# Nanobody design review: general stress protein from Bacillaceae

Target, a general stress protein from Bacillaceae: MQKIESVEQFEQLIESGDTFTLLKHSLTCPISQAAYEEYEKFTEENPDEKSYYLTVQDSRPLSTYIAEKYQVKHESPQAFLFHNKVVAWHASHWKITYNTLEKVTEEIK

Starting nanobody, numbered sequentially rather than by an antibody scheme: EVQLVESGGGLVQPGRSLTLSCAASGFTISDFGSGWYRQAPGKQRELVAAIEDGEIQYADSVKGRFTISRDNAKNSIYLQMNSLRPEDTALYYCAALDEDTDRFYWGQGTQVTVSS

Co-folded model of the target and the binder:
Amino acid sequence: MQKIESVEQFEQLIESGDTFTLLKHSLTCPISQAAYEEYEKFTEENPDEKSYYLTVQDSRPLSTYIAEKYQVKHESPQAFLFHNKVVAWHASHWKITYNTLEKVTEEIK
Amino acid sequence: EVQLVESGGGLVQPGRSLTLSCAASGFTISDFGSGWYRQAPGKQRELVAAIEDGEIQYADSVKGRFTISRDNAKNSIYLQMNSLRPEDTALYYCAALDEDTDRFYWGQGTQVTVSS
Repeated sequence: MQKIESVEQFEQLIESGDTFTLLKHSLTCPISQAAYEEYEKFTEENPDEKSYYLTVQDSRPLSTYIAEKYQVKHESPQAFLFHNKVVAWHASHWKITYNTLEKVTEEIK
Repeated sequence: EVQLVESGGGLVQPGRSLTLSCAASGFTISDFGSGWYRQAPGKQRELVAAIEDGEIQYADSVKGRFTISRDNAKNSIYLQMNSLRPEDTALYYCAALDEDTDRFYWGQGTQVTVSS
């Protein structure tokens, strides 16, 4: 999975038209650490899926931008599936699991 | 004044069982997410089990051995731990998540030691 930090990087992903996942990760939150481990497992076992993450500590402006643009309340941890340039799915906290990520990425196909 | 008070920890032999309890006060547990975490010496705190929006999650290392449950009438959260192993030795924390505010609450922890 690839780290992104800036709004410019994010908008390049959106403009490409690709389907991708994004994790908002907090480096200091135990719930976020658990979600990050689930997400890492997902990306390792699904290498054909385009997968990105940001850390809130390094990329607060990007985190805020996403919440405002798509009108999805910021939460941490928070995972997104972007499809056709919109948010197709999002989940937060303990709902971010390997199985959920597998399910939503399969269903979009 | 949200409070979580864990109990039920102790010293047990491998293969035995324990039930951890967490008494909640200052909120209604059915309105919150509920979870159990553990922290072994020198390790990061890790998720053991959680209930959120009617969905239950377990860490892979405890699946089939541990069961999280709640008793809404007693406003209490439980962790049934079966087939205990030395690697389950840790300080176990009850946790609650206010899903509306993203606010997260911890108890003080109860020690579980699994040793032959």

All structures and binding effects here are computed estimates, and none has been tested by experiment.

## Glu52Ile and Asp102Tyr

With Glu52Ile and Asp102Tyr, predicted affinity is lower than for the starting design, which serves as the template. Glu52 in CDR2 hydrogen-bonds to target His93 and the Trp94 backbone, while Asp102 in CDR3 also bonds to His93. The mutant cannot be placed reliably on the target, perhaps because these bonds are disrupted.

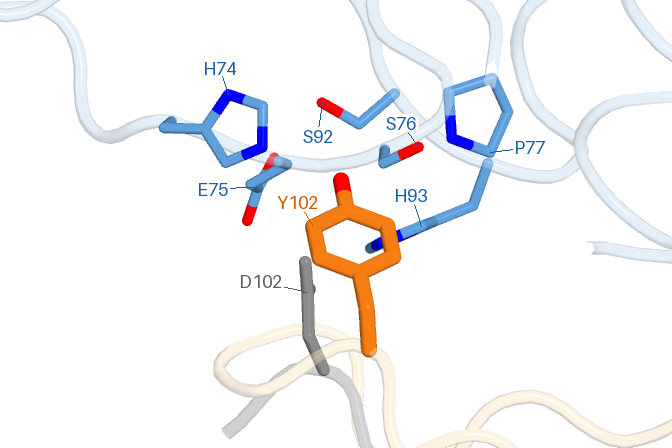
Asp102Tyr laid onto the earlier pose, with the old side chain gray, the new one orange, and target residues including Glu75 and His93 blue. The close-ups each come from a single predicted structure, whose polar contacts are dashed; the text counts only contacts that most of the models share.

## Gln57Asn

Gln57Asn in CDR2 gives a predicted gain and becomes the template. Glutamine rests against target Thr97, whereas the shorter asparagine hydrogen-bonds to the target's Trp94 backbone. Binder Glu55 also gains contact with target Lys95. Either new interaction could contribute.

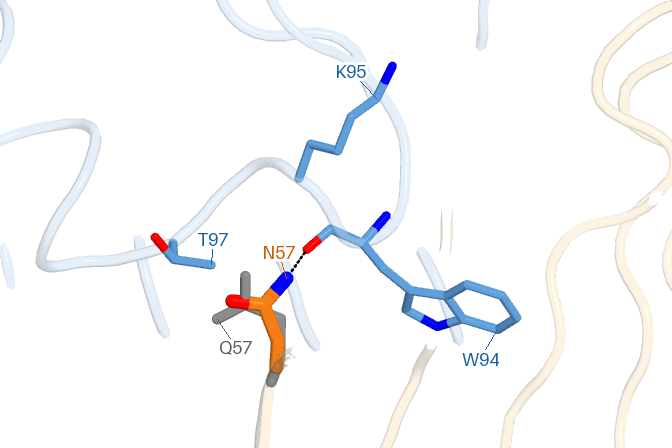
Gln57Asn beside target Trp94, Lys95 and Thr97.

## Gly33Ile

The CDR1 swap Gly33Ile makes a much poorer predicted binder. Glycine only grazes target Trp94, and with isoleucine the model finds no dependable binding mode. A branched side chain may crowd the site or restrict a backbone shape that glycine allows.

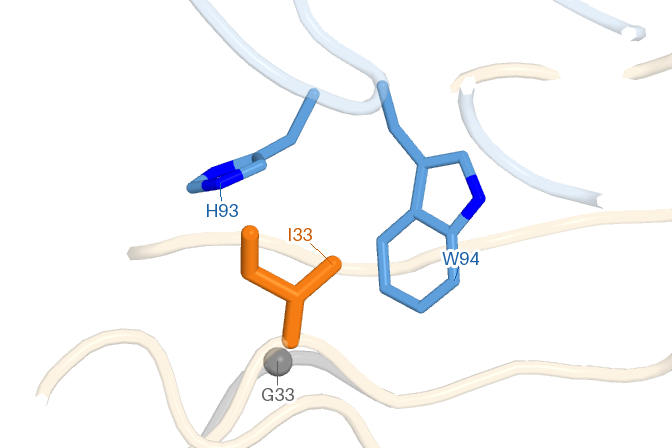
Gly33Ile laid onto the earlier pose, near target His93 and Trp94.

## Glu52Ile and Asn57Leu

Combining Glu52Ile with Asn57Leu brings a large predicted loss. Both original CDR2 residues hydrogen-bond to the target's Trp94 backbone, and Glu52 also bonds to target His93. Hydrocarbon side chains cannot supply such bonds, which may explain why the mutant's placement is uncertain.

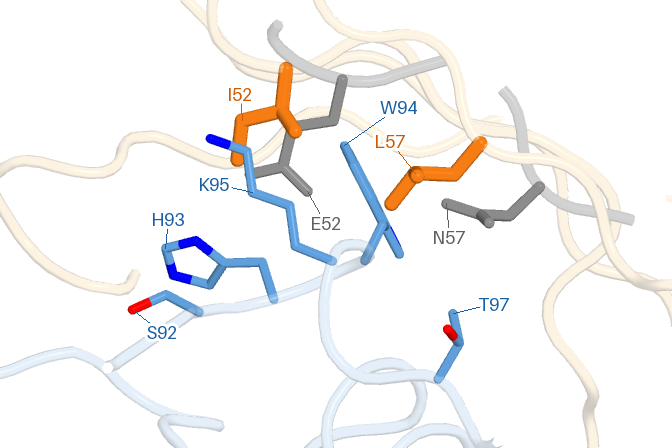
Glu52Ile and Asn57Leu with target His93, Trp94, Lys95 and Thr97.

## Ser34Ile and Asp102Tyr

Ser34Ile with Asp102Tyr leaves predicted affinity far lower. Ser34 in CDR1 has only marginal contact with target Trp94, but Asp102 in this template hydrogen-bonds to target His93 and the Ser76 backbone. No trustworthy complex emerges. Disturbing those bonds is a plausible cause, although the isoleucine may also matter.

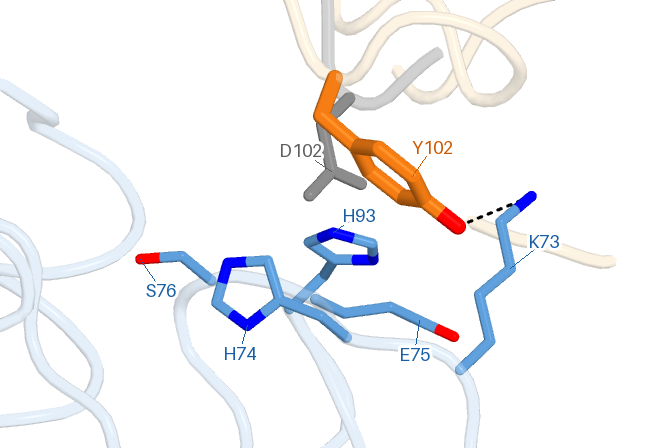
Asp102Tyr near target Glu75, Ser76 and His93.

## Glu55Met and Glu99Tyr

The mutant carrying Glu55Met and Glu99Tyr is a poorer predicted binder. In CDR2, methionine keeps the contact with target Lys95 but gives up a complementary charge. In CDR3, Glu99 lies against target His93, whereas tyrosine merely brushes target Glu75. Either change could account for the loss.

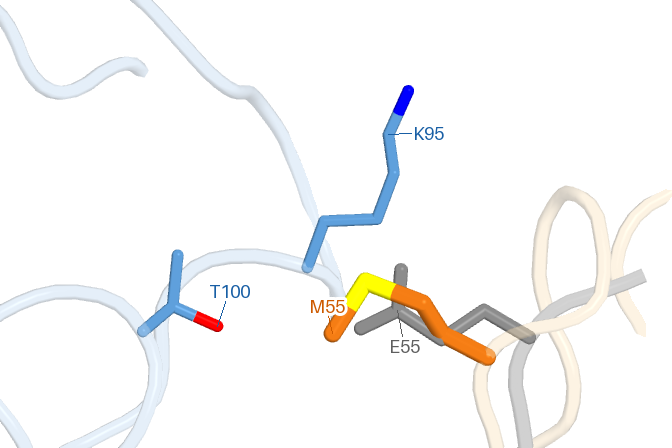
Glu55Met with target Lys95 and Thr100.

## Asn57Ser and Asp102Asn

Together, Asn57Ser and Asp102Asn cause a large predicted loss, with no clear binding arrangement. Serine shortens the residue that bonds to the target's Trp94 backbone. Asparagine keeps the size of Asp102 but removes its charge, possibly weakening the bonds to target Ser76 and His93. This pair does not separate the effects.

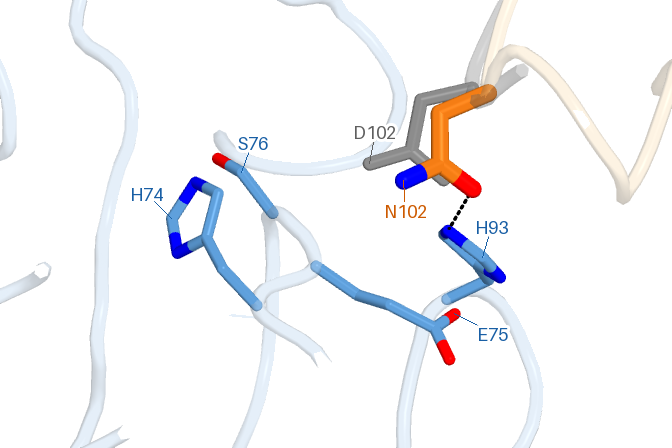
Asp102Asn among target His74, Glu75, Ser76 and His93.

## Ser34Met and Phe104Val

After Ser34Met and Phe104Val, predicted affinity is about unchanged, and the template stays. Binder position 34 still only skims target Trp94. In CDR3, valine retains Phe104's contact with target Ile31 but loses the one with Trp94. Either that loss costs little or methionine offsets it.

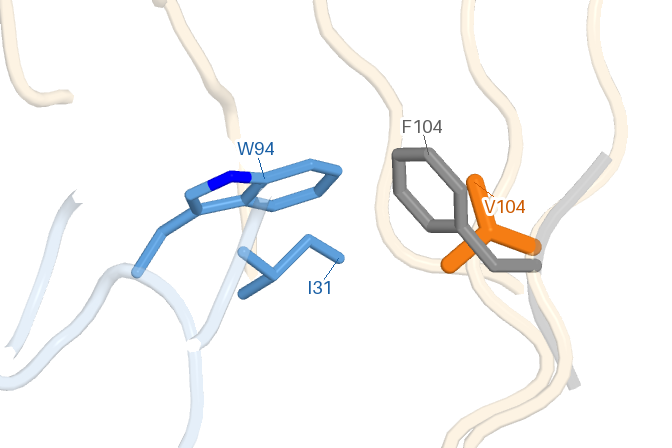
Phe104Val beside target Ile31 and Trp94.

## Gly35Phe and Glu52Met

Gly35Phe plus Glu52Met yields a much poorer predicted binder, and the nanobody shifts on the target. Gly35 in CDR1 scarcely reaches target Trp94, while phenylalanine meets target Ile31. Met52 trades glutamate's hydrogen bonds for packing against target Ile31, His93 and Trp94.

Binder Tyr37 loses its hold on target Trp94, and binder Asp53 loses its salt bridge to target Lys95. The binder's Asp53 and Glu99 also end up near the like-charged target Glu75. The added nonpolar contact apparently cannot repay these costs.

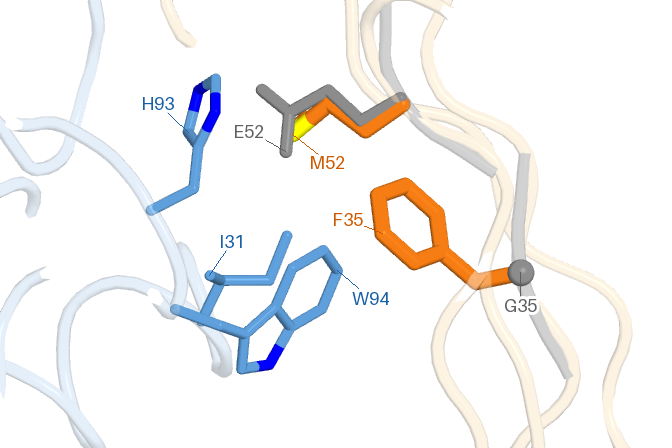
Glu52Met and Gly35Phe near target Ile31, His93 and Trp94, with the old binder laid onto the new pose.

## Asp53Tyr

Asp53Tyr alone makes predicted affinity far lower. This CDR2 aspartate forms a salt bridge with target Lys95, which a bulky, neutral tyrosine cannot reproduce. The mutant has no well-defined position on the target, suggesting that the charge pair helps anchor the loop.

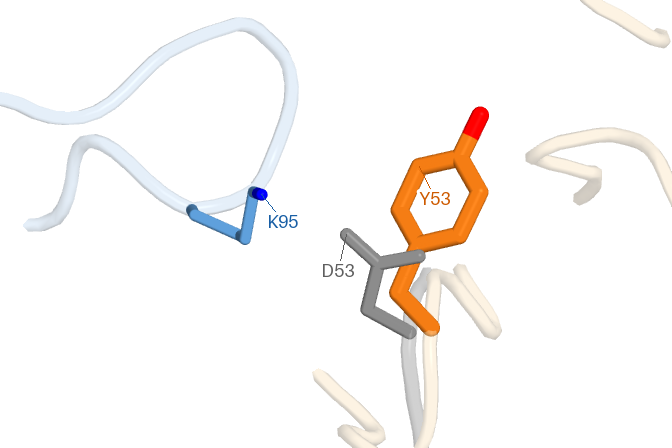
Asp53Tyr laid onto the earlier pose, beside target Lys95.

## Asp102Gly

Asp102Gly produces a large predicted loss and leaves the docking uncertain. Removing an acid near target Glu75 might seem helpful, but glycine also removes the side chain that reaches target Ser76 and His93, and it may loosen CDR3. The hydrogen bonds appear to outweigh any repulsion.

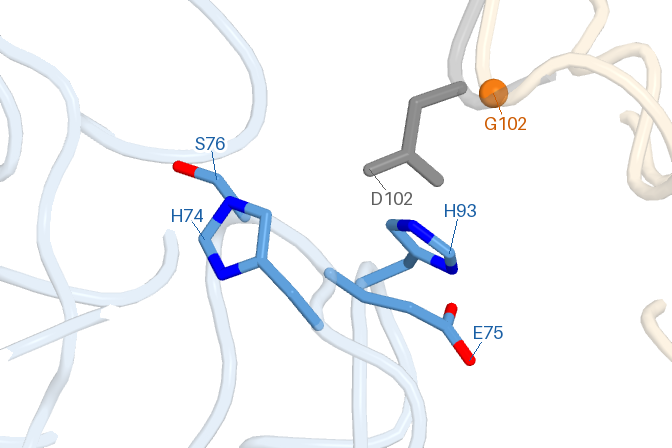
Asp102Gly with target His74, Glu75, Ser76 and His93.

## Ser34Met and Asp102Glu

With Ser34Met and Asp102Glu, predicted affinity is higher, and both swaps join Asn57 in the template. Glutamate keeps the negative charge and the bonds to target His93 and the Ser76 backbone. Met34 remains at the fringe of target Trp94, while binder Asp100 loses a backbone hydrogen bond to target Lys73. These contacts do not explain the gain, and neither swap can take sole credit.

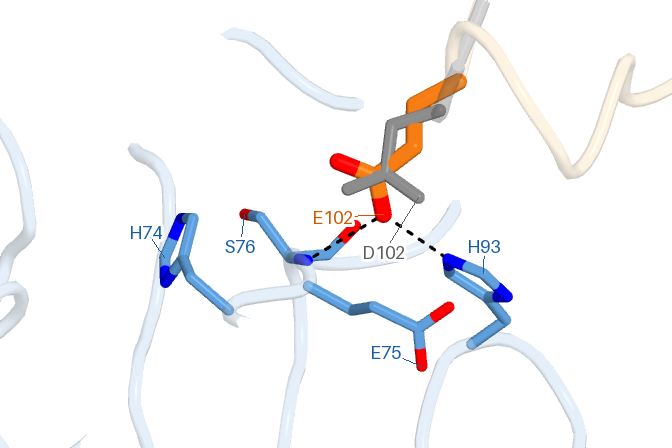
Asp102Glu among target His74, Glu75, Ser76 and His93.

## Asn57Ser and Glu99Leu

Asn57Ser paired with Glu99Leu makes a better predicted binder, and both are carried forward. Serine gives up the bond to the target's Trp94 backbone and only lightly touches target Trp94 and Thr97, so that bond is dispensable here. Glu99 grazes target Glu75 in the template, whereas leucine grazes target His93. Removing a charge near Glu75 may help. The result also points to Asp102Asn as the likelier problem in the earlier Ser57 mutant.

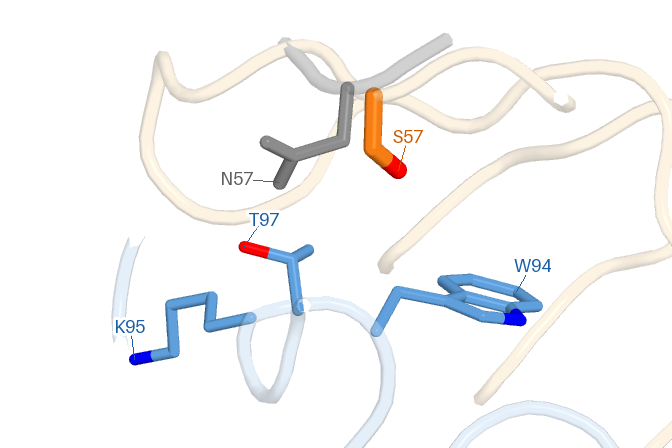
Asn57Ser beside target Trp94, Lys95 and Thr97.

## Ala50Ile and Leu97Ser

Ala50Ile and Leu97Ser bring a large predicted loss against the new template. Ala50 in CDR2 sits against target Trp94, and Leu97 in CDR3 contacts target Ile31, His93 and Trp94. The mutant's modeled complex is unreliable, but crowding by isoleucine and lost hydrophobic contact with serine are both plausible.

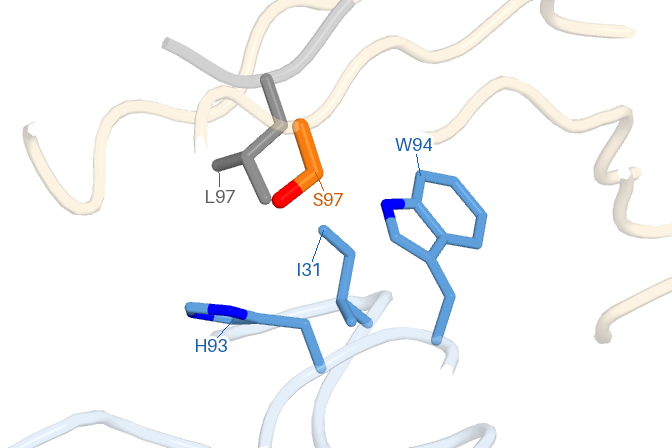
Leu97Ser with target Ile31, His93 and Trp94.

## Glu102Met

The Glu102Met mutant is a far poorer predicted binder, without a convincing placement. Methionine has similar reach but lacks the carboxylate that bonds to target Ser76 and His93. Taken with the glycine result, this suggests that the position needs an acid.

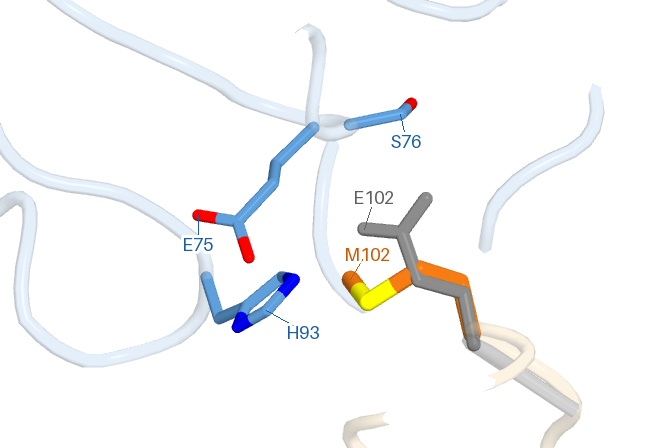
Glu102Met laid onto the earlier pose, near target Glu75, Ser76 and His93.

## Leu97Ile and Leu99Ile

For Leu97Ile with Leu99Ile, predicted affinity is much lower and the binding geometry is unresolved. Leu97 fits against target Ile31, His93 and Trp94, while Leu99 hardly meets His93. Both swaps preserve hydrophobicity, so branching closer to the backbone may spoil the fit or reshape CDR3.

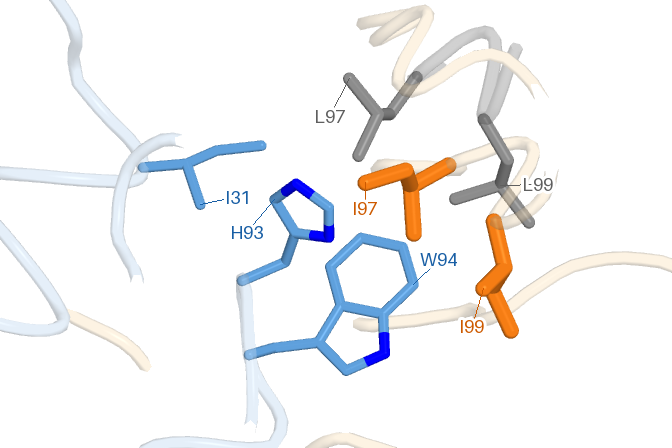
Leu97Ile and Leu99Ile near target Ile31, His93 and Trp94.

## Phe104Glu

Phe104Glu results in a predicted loss. In this template the ring spans target Pro30, Ile31 and Trp94, whereas glutamate retains only Ile31. A charged side chain probably suits this nonpolar patch poorly, which would fit the milder outcome of the valine-containing mutant.

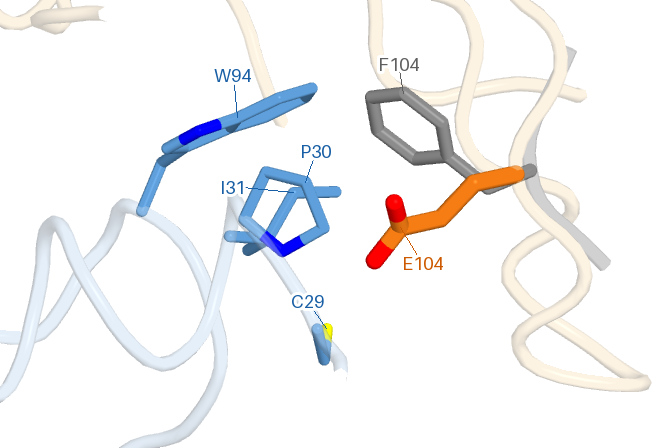
Phe104Glu beside target Pro30, Ile31 and Trp94.

## Glu52His and Ser57Val

Glu52His with Ser57Val gives a much poorer predicted binder that the model cannot place with assurance. Histidine may fail to reproduce Glu52's bonds to target His93 and the Trp94 backbone. Ser57 makes little contact, so position 52 is the likelier cause, though valine is not ruled out.

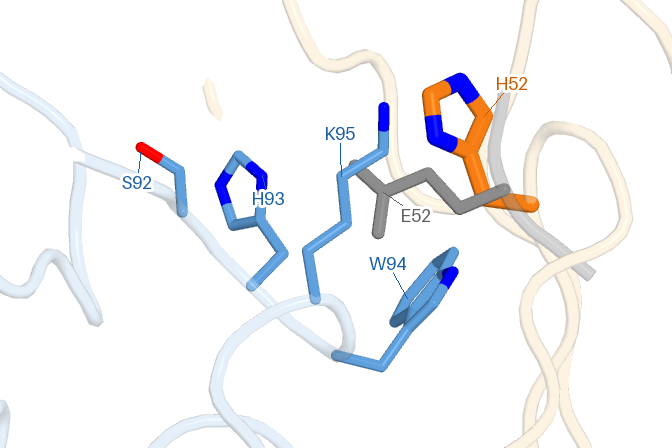
Glu52His with target Ser92, His93, Trp94 and Lys95.

## Met34Phe and Leu97Ser

Met34Phe and Leu97Ser lead to a large predicted loss, with no credible complex. Phenylalanine adds a rigid ring at the edge of target Trp94, and serine removes leucine's bulk against target Ile31, His93 and Trp94. Both Leu97Ser mutants fare badly, implicating that swap without isolating it.

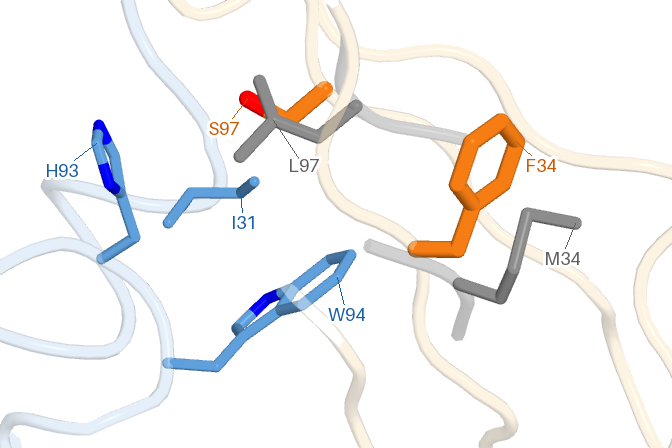
Leu97Ser and Met34Phe near target Ile31, His93 and Trp94.

## Ser34Met, Gln57Ser, Glu99Leu and Asp102Glu combined

The best design carries these four swaps and is a far better predicted binder than the start, although confidence in its modeled interface is only moderate.

Final nanobody: EVQLVESGGGLVQPGRSLTLSCAASGFTISDFGMGWYRQAPGKQRELVAAIEDGEISYADSVKGRFTISRDNAKNSIYLQMNSLRPEDTALYYCAALDLDTERFYWGQGTQVTVSS

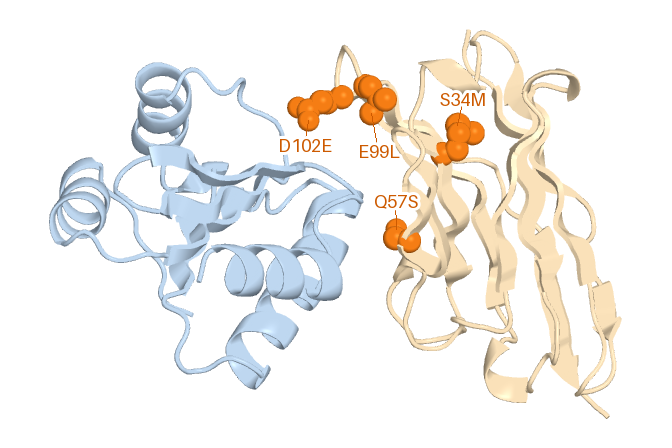
The final complex, with the target pale blue, the binder pale orange, and side chains that differ from the start as orange spheres.

The predictions favor a closely fitted, mostly nonpolar surface around target Trp94, formed by binder Tyr37, Leu47, Ala50, Leu97 and Phe104, with Tyr37 adding a hydrogen bond. Leu97 and Phe104 also cover target Ile31. In the binder's framework, Trp106 meets target Pro30 and Asp60 pairs with target Lys41, though no swap tests a framework position.

Around this core, the models favor acids on the binder: Asp53 for target Lys95, aspartate or glutamate at 102 for target Ser76 and His93, and Glu52 for target His93 and the Trp94 backbone. The case for Glu52, like that for Leu97, rests on paired swaps. Binder positions 34, 57 and 99 offer more latitude, accepting methionine, serine and leucine respectively.

The predictions argue against bulk at binder position 33 and, less certainly, at 35 and 50. They also disfavor reshaping Leu97, placing an acid at 104, or neutralizing the anchoring acids, even the one at 102 that sits beside target Glu75.